Side-chain replacements in a minibinder against plasmid maintenance system killer

The starting design was an 83-residue helical minibinder that laid its second helix against a helix of the target, plasmid maintenance system killer from Pseudomonadota. All structures and outcomes here are a model's predictions, and real binding may differ.

Target sequence: MIVSFADPETELIWSGRRSRKLPSDIQGVALRKLRLLNQARVLGDLRVPPGNRLEALRADRQGQHSIRINDQWRICFVWDDRGPINVEIVDYHG

Starting design: QEPPLTELQKALKKNPAALREQMEIFVELARDEVENGEVTEKELREYKRVKVEFFRPIAPKKMKKELEKAFDEIEELIKRLSQ

Predicted starting complex, target first:
Amino acid sequence: MIVSFADPETELIWSGRRSRKLPSDIQGVALRKLRLLNQARVLGDLRVPPGNRLEALRADRQGQHSIRINDQWRICFVWDDRGPINVEIVDYHG
Amino acid sequence: QEPPLTELQKALKKNPAALREQMEIFVELARDEVENGEVTEKELREYKRVKVEFFRPIAPKKMKKELEKAFDEIEELIKRLSQ
Repeated sequence: MIVSFADPETELIWSGRRSRKLPSDIQGVALRKLRLLNQARVLGDLRVPPGNRLEALRADRQGQHSIRINDQWRICFVWDDRGPINVEIVDYHG
Repeated sequence: QEPPLTELQKALKKNPAALREQMEIFVELARDEVENGEVTEKELREYKRVKVEFFRPIAPKKMKKELEKAFDEIEELIKRLSQ
């Protein structure tokens, strides 16, 4: 179960509201992937669907993981024993 | 051939509302991946195979028709990718 959000726009989408700051065309996918993230019991549950491209992040996001929304946007999070923390939709180029 | 259920399968088996939610979103996620160009035919076929193995052991009898319709929809998406 999602424990916390790092960003108010992500929390807004989770609540079922529209964000004016994020592209409108990613918000449905983002919510569906947040619902997937909320049900995950172990990190490996997030390897499916394959478009998630589950990845351990490096450098300035070391300690985080991500799943893809599309080729530009990702959901980043820290995997804690109780569930994902600091969940954030991020404009991520690579 | 009875592999043990994963922790997620066990949790969903005990929670019909959560199971139904996961049944609904796996089809929606497949559509998203096809529309966004995020998946190959091979990857989507593997996804279908994994979800068949995931849901069939835990779906109650009353949900089986709905589940098989969902698998058919994924098959139609696979066929679109193979053209």

At the centre, binder I25 rested on target R35 and L36, and binder L29 on target R32, K33 and P49. Binder D32, E33, E38 and E43 formed salt bridges with target R32, K33, R68 and R53, respectively. On the flanks, binder E7 and L8 met target R41, while binder Y47 covered the target loop from V48 to P50. Each variant was made from, and compared with, the working design, meaning the best so far.

The first variant, L to Y at position 8 with E to V at position 38, ranked far lower. The model could not place it reliably. Binder L8 had touched target Q39, R41 and D45, where tyrosine may be too bulky, and valine could not keep the salt bridge to target R68.

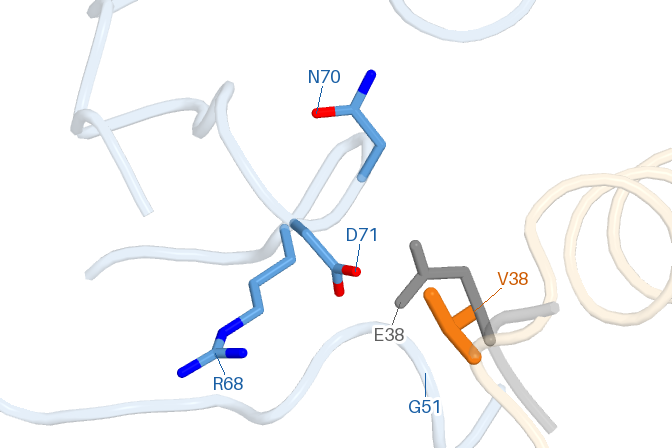
E to V at position 38, with the old side chain gray, the new one orange, and target G51, R68, N70 and D71 blue. Throughout, dashed lines are the polar contacts of just the one model drawn; the text counts only contacts that most of the models share.

Combining E to A at position 33 with E to Q at position 38 made binding far less likely, by the model. No dependable complex emerged. Both replacements neutralized acids, suggesting that charge pairing with target K33, R68 or both helped to hold the binder.

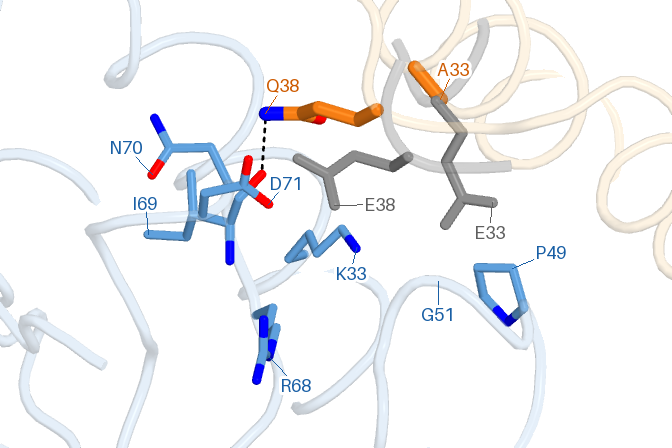
E to A at position 33 and E to Q at position 38, with target K33, G51 and R68.

With Q to Y at position 22 and E to Y at position 28, the binder ranked higher and became the working design. Binder Y22 kept glutamine's contact with target Q39 and added L36, while binder Y28 extended from target R32 to G28 and V29. The larger buried surface may have outweighed the lost salt bridges of binder D32 and E33, though neither tyrosine was tested alone.

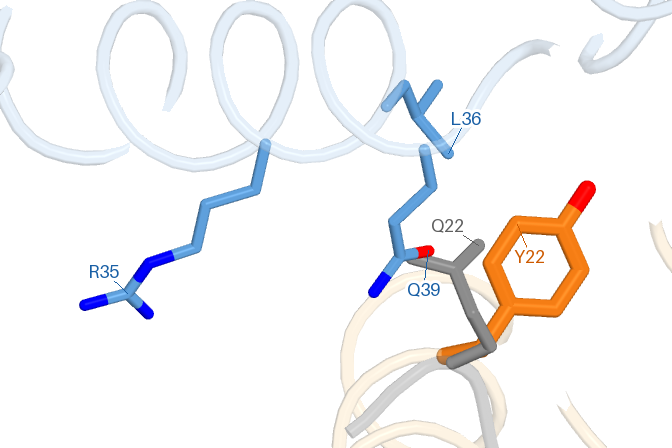
Q to Y at position 22, with target R35, L36 and Q39.

A variant carrying E to H at position 7 and L to K at position 29 was predicted to bind far more weakly. Its placement was uncertain. Binder E7 had lain against target R41, and lysine at position 29 put a positive charge where leucine had met target R32 and K33, probably repelling them.

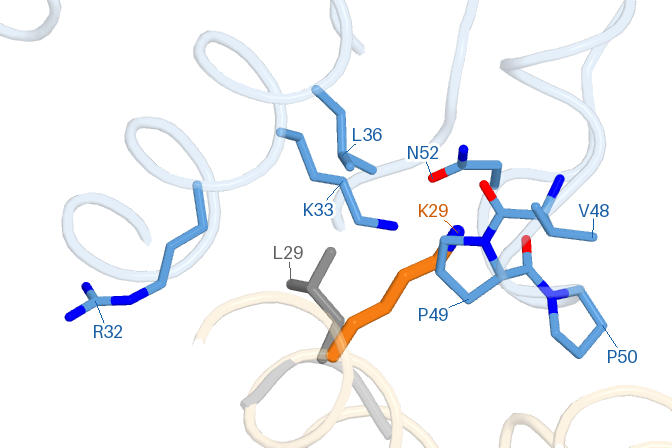
L to K at position 29, laid onto the earlier design's pose beside target R32, K33, L36 and P49.

Next, E to F at position 21 with Y to F at position 28 ranked much lower. Binder E21 had formed a salt bridge with target R35 and a hydrogen bond with Q39, whereas F21 found no lasting partner. Binder F28 kept target V29 and R32 but lost G28. The lost polar bonds seem the likelier cause.

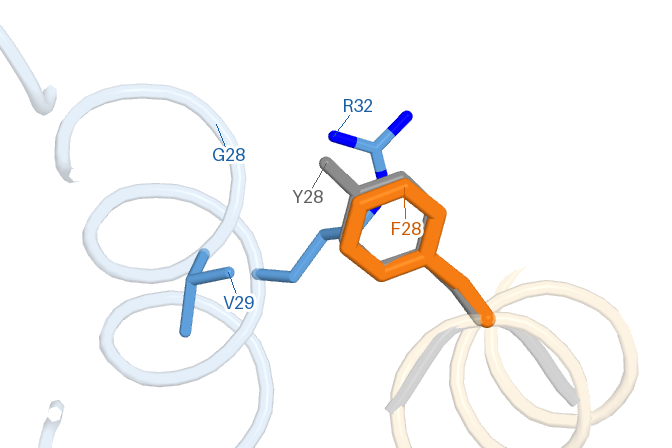
Y to F at position 28, with target G28, V29 and R32.

Replacing Y with S at position 22 and Y with T at position 28 weakened predicted binding. Binder S22 hydrogen-bonded to target Q39 but no longer reached L36, and binder T28 touched only target R32. The smaller side chains presumably covered too little of the target helix.

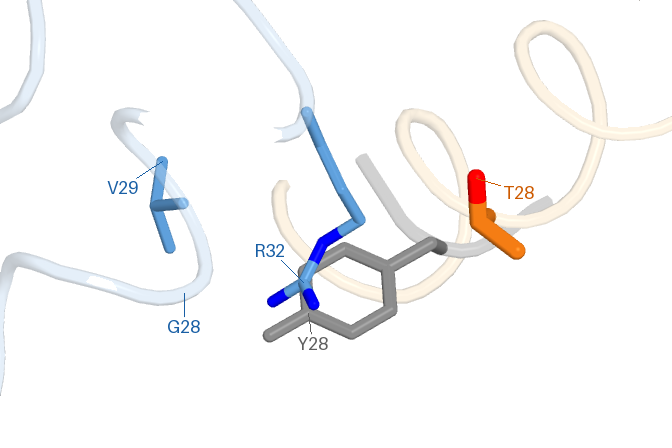
Y to T at position 28, with target G28, V29 and R32.

The pairing of I to L at position 25 with Y to E at position 28 was more likely to bind, by the model, and was carried forward. Binder L25 met target R32, R35 and L36, as isoleucine had. Binder E28 touched only target R32, but binder D32 and E33 regained their salt bridges. Leucine's greater ease in a helix may have helped, as may the restored acid beside a basic surface.

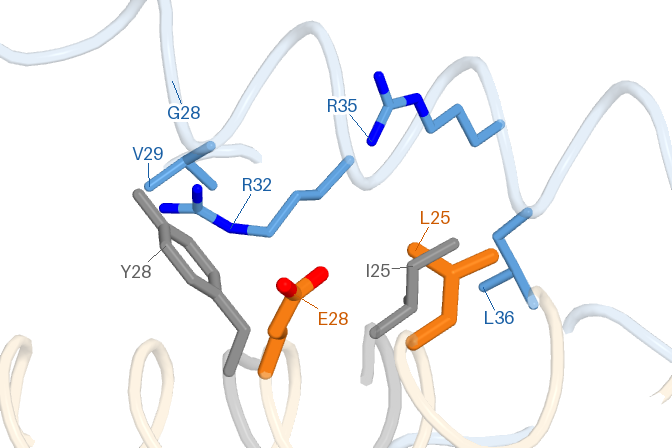
I to L at position 25 and Y to E at position 28, with target R32, R35 and L36.

Together, L to S at position 29, E to A at position 33, E to Q at position 38 and Y to K at position 47 ranked far lower. The model found no convincing arrangement. The variant lacked both the acids facing target K33 and R68 and the hydrophobic side chains around target P49, so no single loss could be blamed.

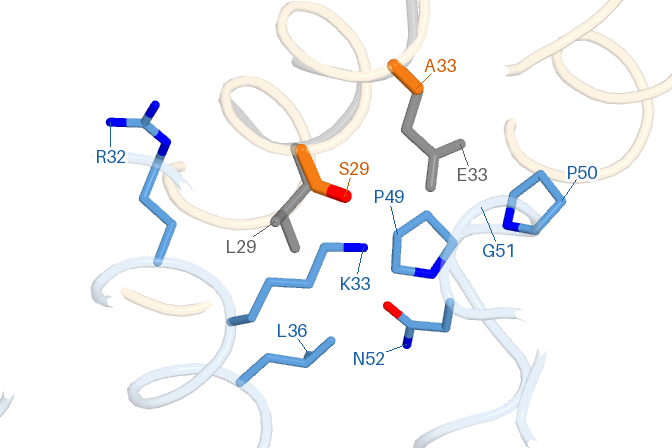
L to S at position 29 and E to A at position 33, laid onto the earlier pose near target K33, L36 and P49.

Another variant joined L to P at position 5, L to I at position 25, K to M at position 64 and K to E at position 69, and its predicted binding was much weaker. Of these sites only position 25 steadily touched the target, and isoleucine there kept target R35 but lost R32 and L36. Binder F26 gained contacts with target L36, V48 and P49, apparently without compensating. The other replacements may have disturbed the fold.

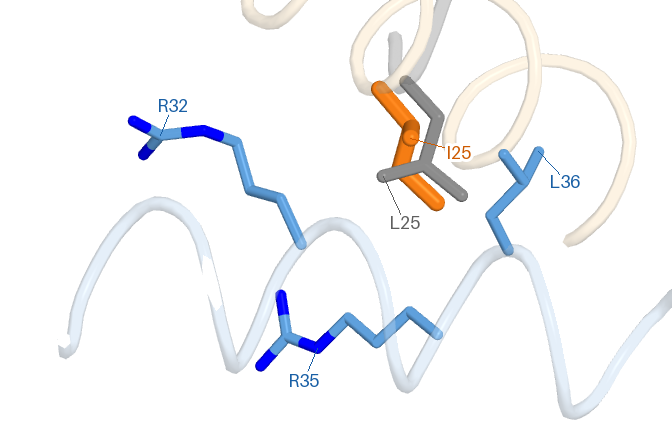
L to I at position 25, with target R32, R35 and L36.

In the first helix, L to T at position 8 with A to F at position 11 ranked lower. Binder T8 kept leucine's contacts and added a hydrogen bond to target D45. Binder F11 settled on target R41, which alanine had only grazed, while binder E7 lost that contact. These exchanges do not clearly explain the decline.

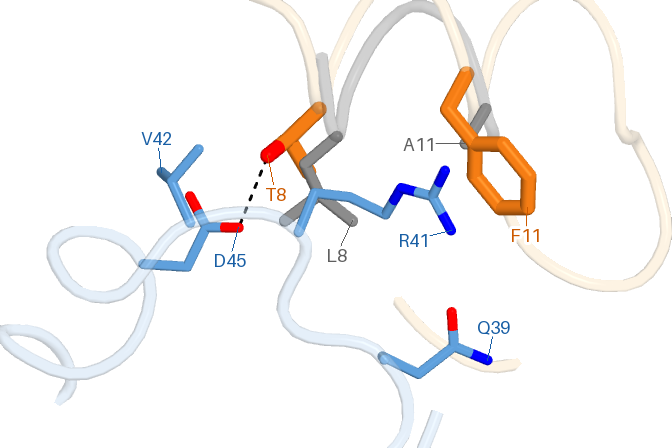
L to T at position 8 and A to F at position 11, with target R41 and D45.

After L to E at position 25 and Y to I at position 47, the model judged binding far less likely. It could not settle on a pose. Glutamate probably suited target L36 poorly despite the neighbouring arginines, and isoleucine lacked the ring that had covered target V48, P49 and P50.

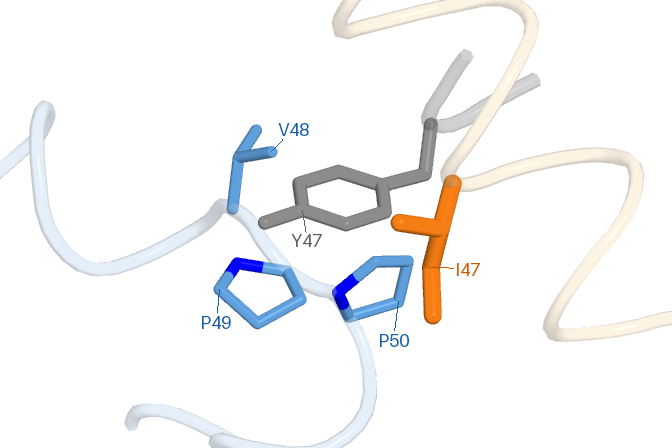
Y to I at position 47, with target V48, P49 and P50.

At the same sites, L to D at position 25 and Y to R at position 47 also ranked far lower, again without a trustworthy pose. Both side chains were now charged, and the outcome was consistent with a need for hydrophobic packing at one site or both.

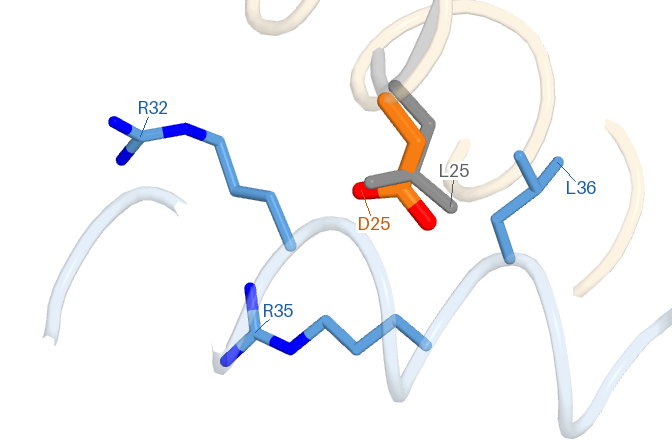
L to D at position 25, laid onto the earlier pose beside target R32, R35 and L36.

A variant with V to I at position 39, K to A at position 51, P to R at position 57 and F to A at position 71 was predicted to bind more tightly and became the working design. Binder V39 and K51 had only brushed target P50 and V48, and none of the new residues held a contact. Binder F26 engaged target L36, V48 and P49, but it had also done so in a much poorer variant. The benefit was probably indirect, perhaps from removing a helical proline or repacking the binder.

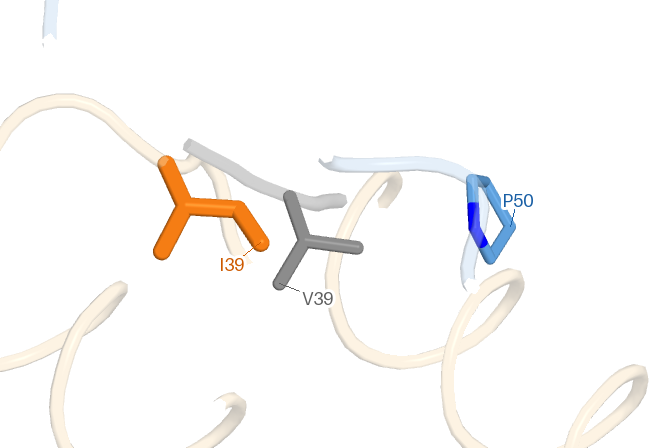
V to I at position 39, with target P50.

Introducing A to D at position 11, Y to N at position 22, L to N at position 29 and E to H at position 38 lowered the ranking sharply. Binder D11 gained a salt bridge to target R41, but binder H38 traded the one with target R68 for contacts at N70 and D71. Binder N22 lost target L36, binder N29 lost target R32 and K33, and binder F26 disengaged. The new polar bonds apparently could not offset these losses.

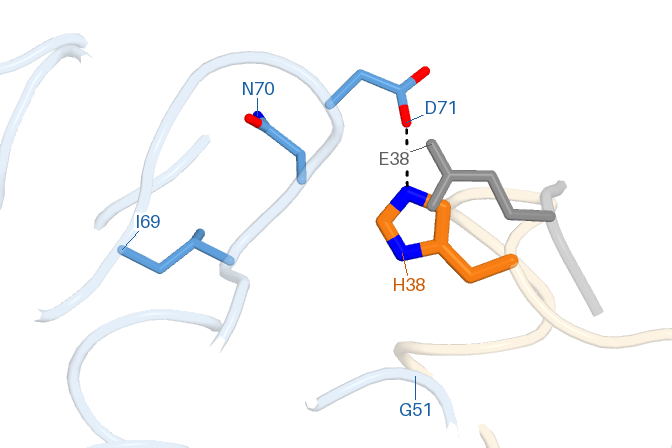
E to H at position 38, with the old binder laid onto the new pose near target N70 and D71.

The set of E to Q at position 7, L to E at position 25, N to L at position 36 and E to Y at position 43 was far less likely to bind, by the model. No reliable placement was found. Binder E7 had touched target R41, and binder N36 had only skimmed the target strand. Placing a charge by target L36 and removing the salt bridge to target R53 are plausible causes.

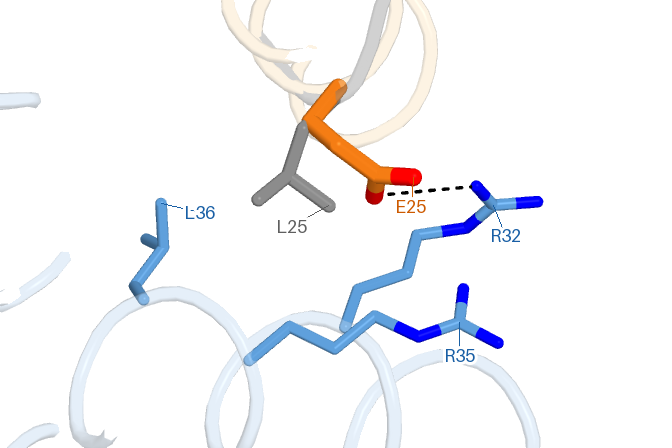
L to E at position 25, with target R32, R35 and L36.

With T to H at position 6, L to V at position 25, E to H at position 33 and N to T at position 36, predicted binding was far weaker. Binder V25 fell short of target R35, and binder H33 lost glutamate's salt bridge, by then with target R68. Either loss could have mattered, whereas binder positions 6 and 36 had little contact before or after.

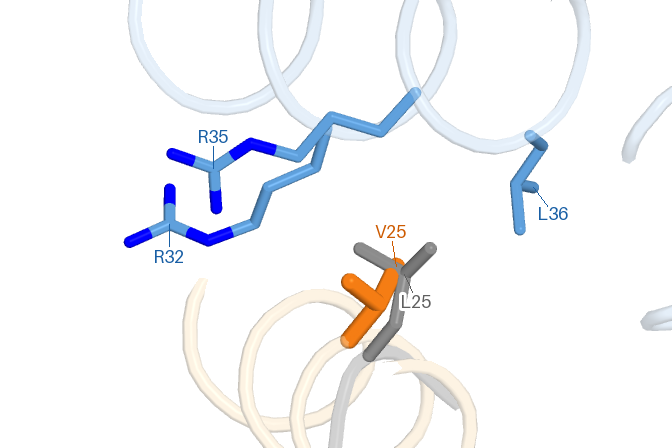
L to V at position 25, with target R32, R35 and L36.

Changing Y to I at position 22 and L to V at position 29 left the ranking about level, and the working design was retained. Binder I22 kept target Q39 but lost L36, and binder V29 only grazed leucine's former partners. Smaller hydrophobic residues seemed tolerable here, perhaps helped by new contacts from the first helix.

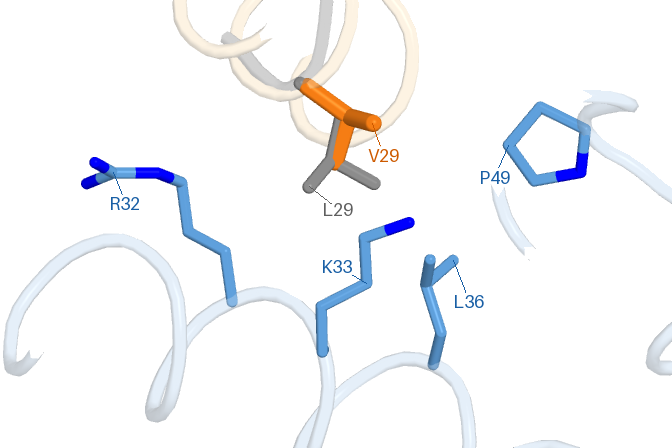
L to V at position 29, with target R32, K33, L36 and P49.

The best design overall carried Y22, L25, I39, A51, R57 and A71. It ranked far higher than the start, and its interface was predicted with confidence.

Final design: QEPPLTELQKALKKNPAALREYMELFVELARDEVENGEITEKELREYKRVAVEFFRRIAPKKMKKELEKAADEIEELIKRLSQ

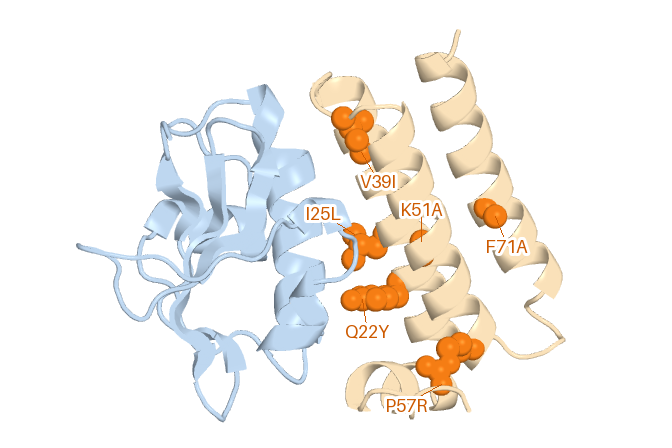
The final complex, with the target pale blue, the binder pale orange and side chains that differ from the start as orange spheres.

Against this target, the predictions favored a hydrophobic centre bordered by acids, although replacements always came in groups and individual roles remain inferred. Binder Y22, L25, F26 and L29 surrounded target L36, while binder Y47 and V50 covered the target loop from V48 to P50. Leucine appeared best at position 25, whereas positions 22 and 29 accepted smaller hydrophobic residues. At the rim, binder D32 paired with target R32, binder E33 and E38 with target R68, and binder E43 with target R53. The predictions favor keeping those acids, along with binder E21 and an aromatic ring at position 47, and avoiding charged or small polar residues at positions 22, 25 and 29.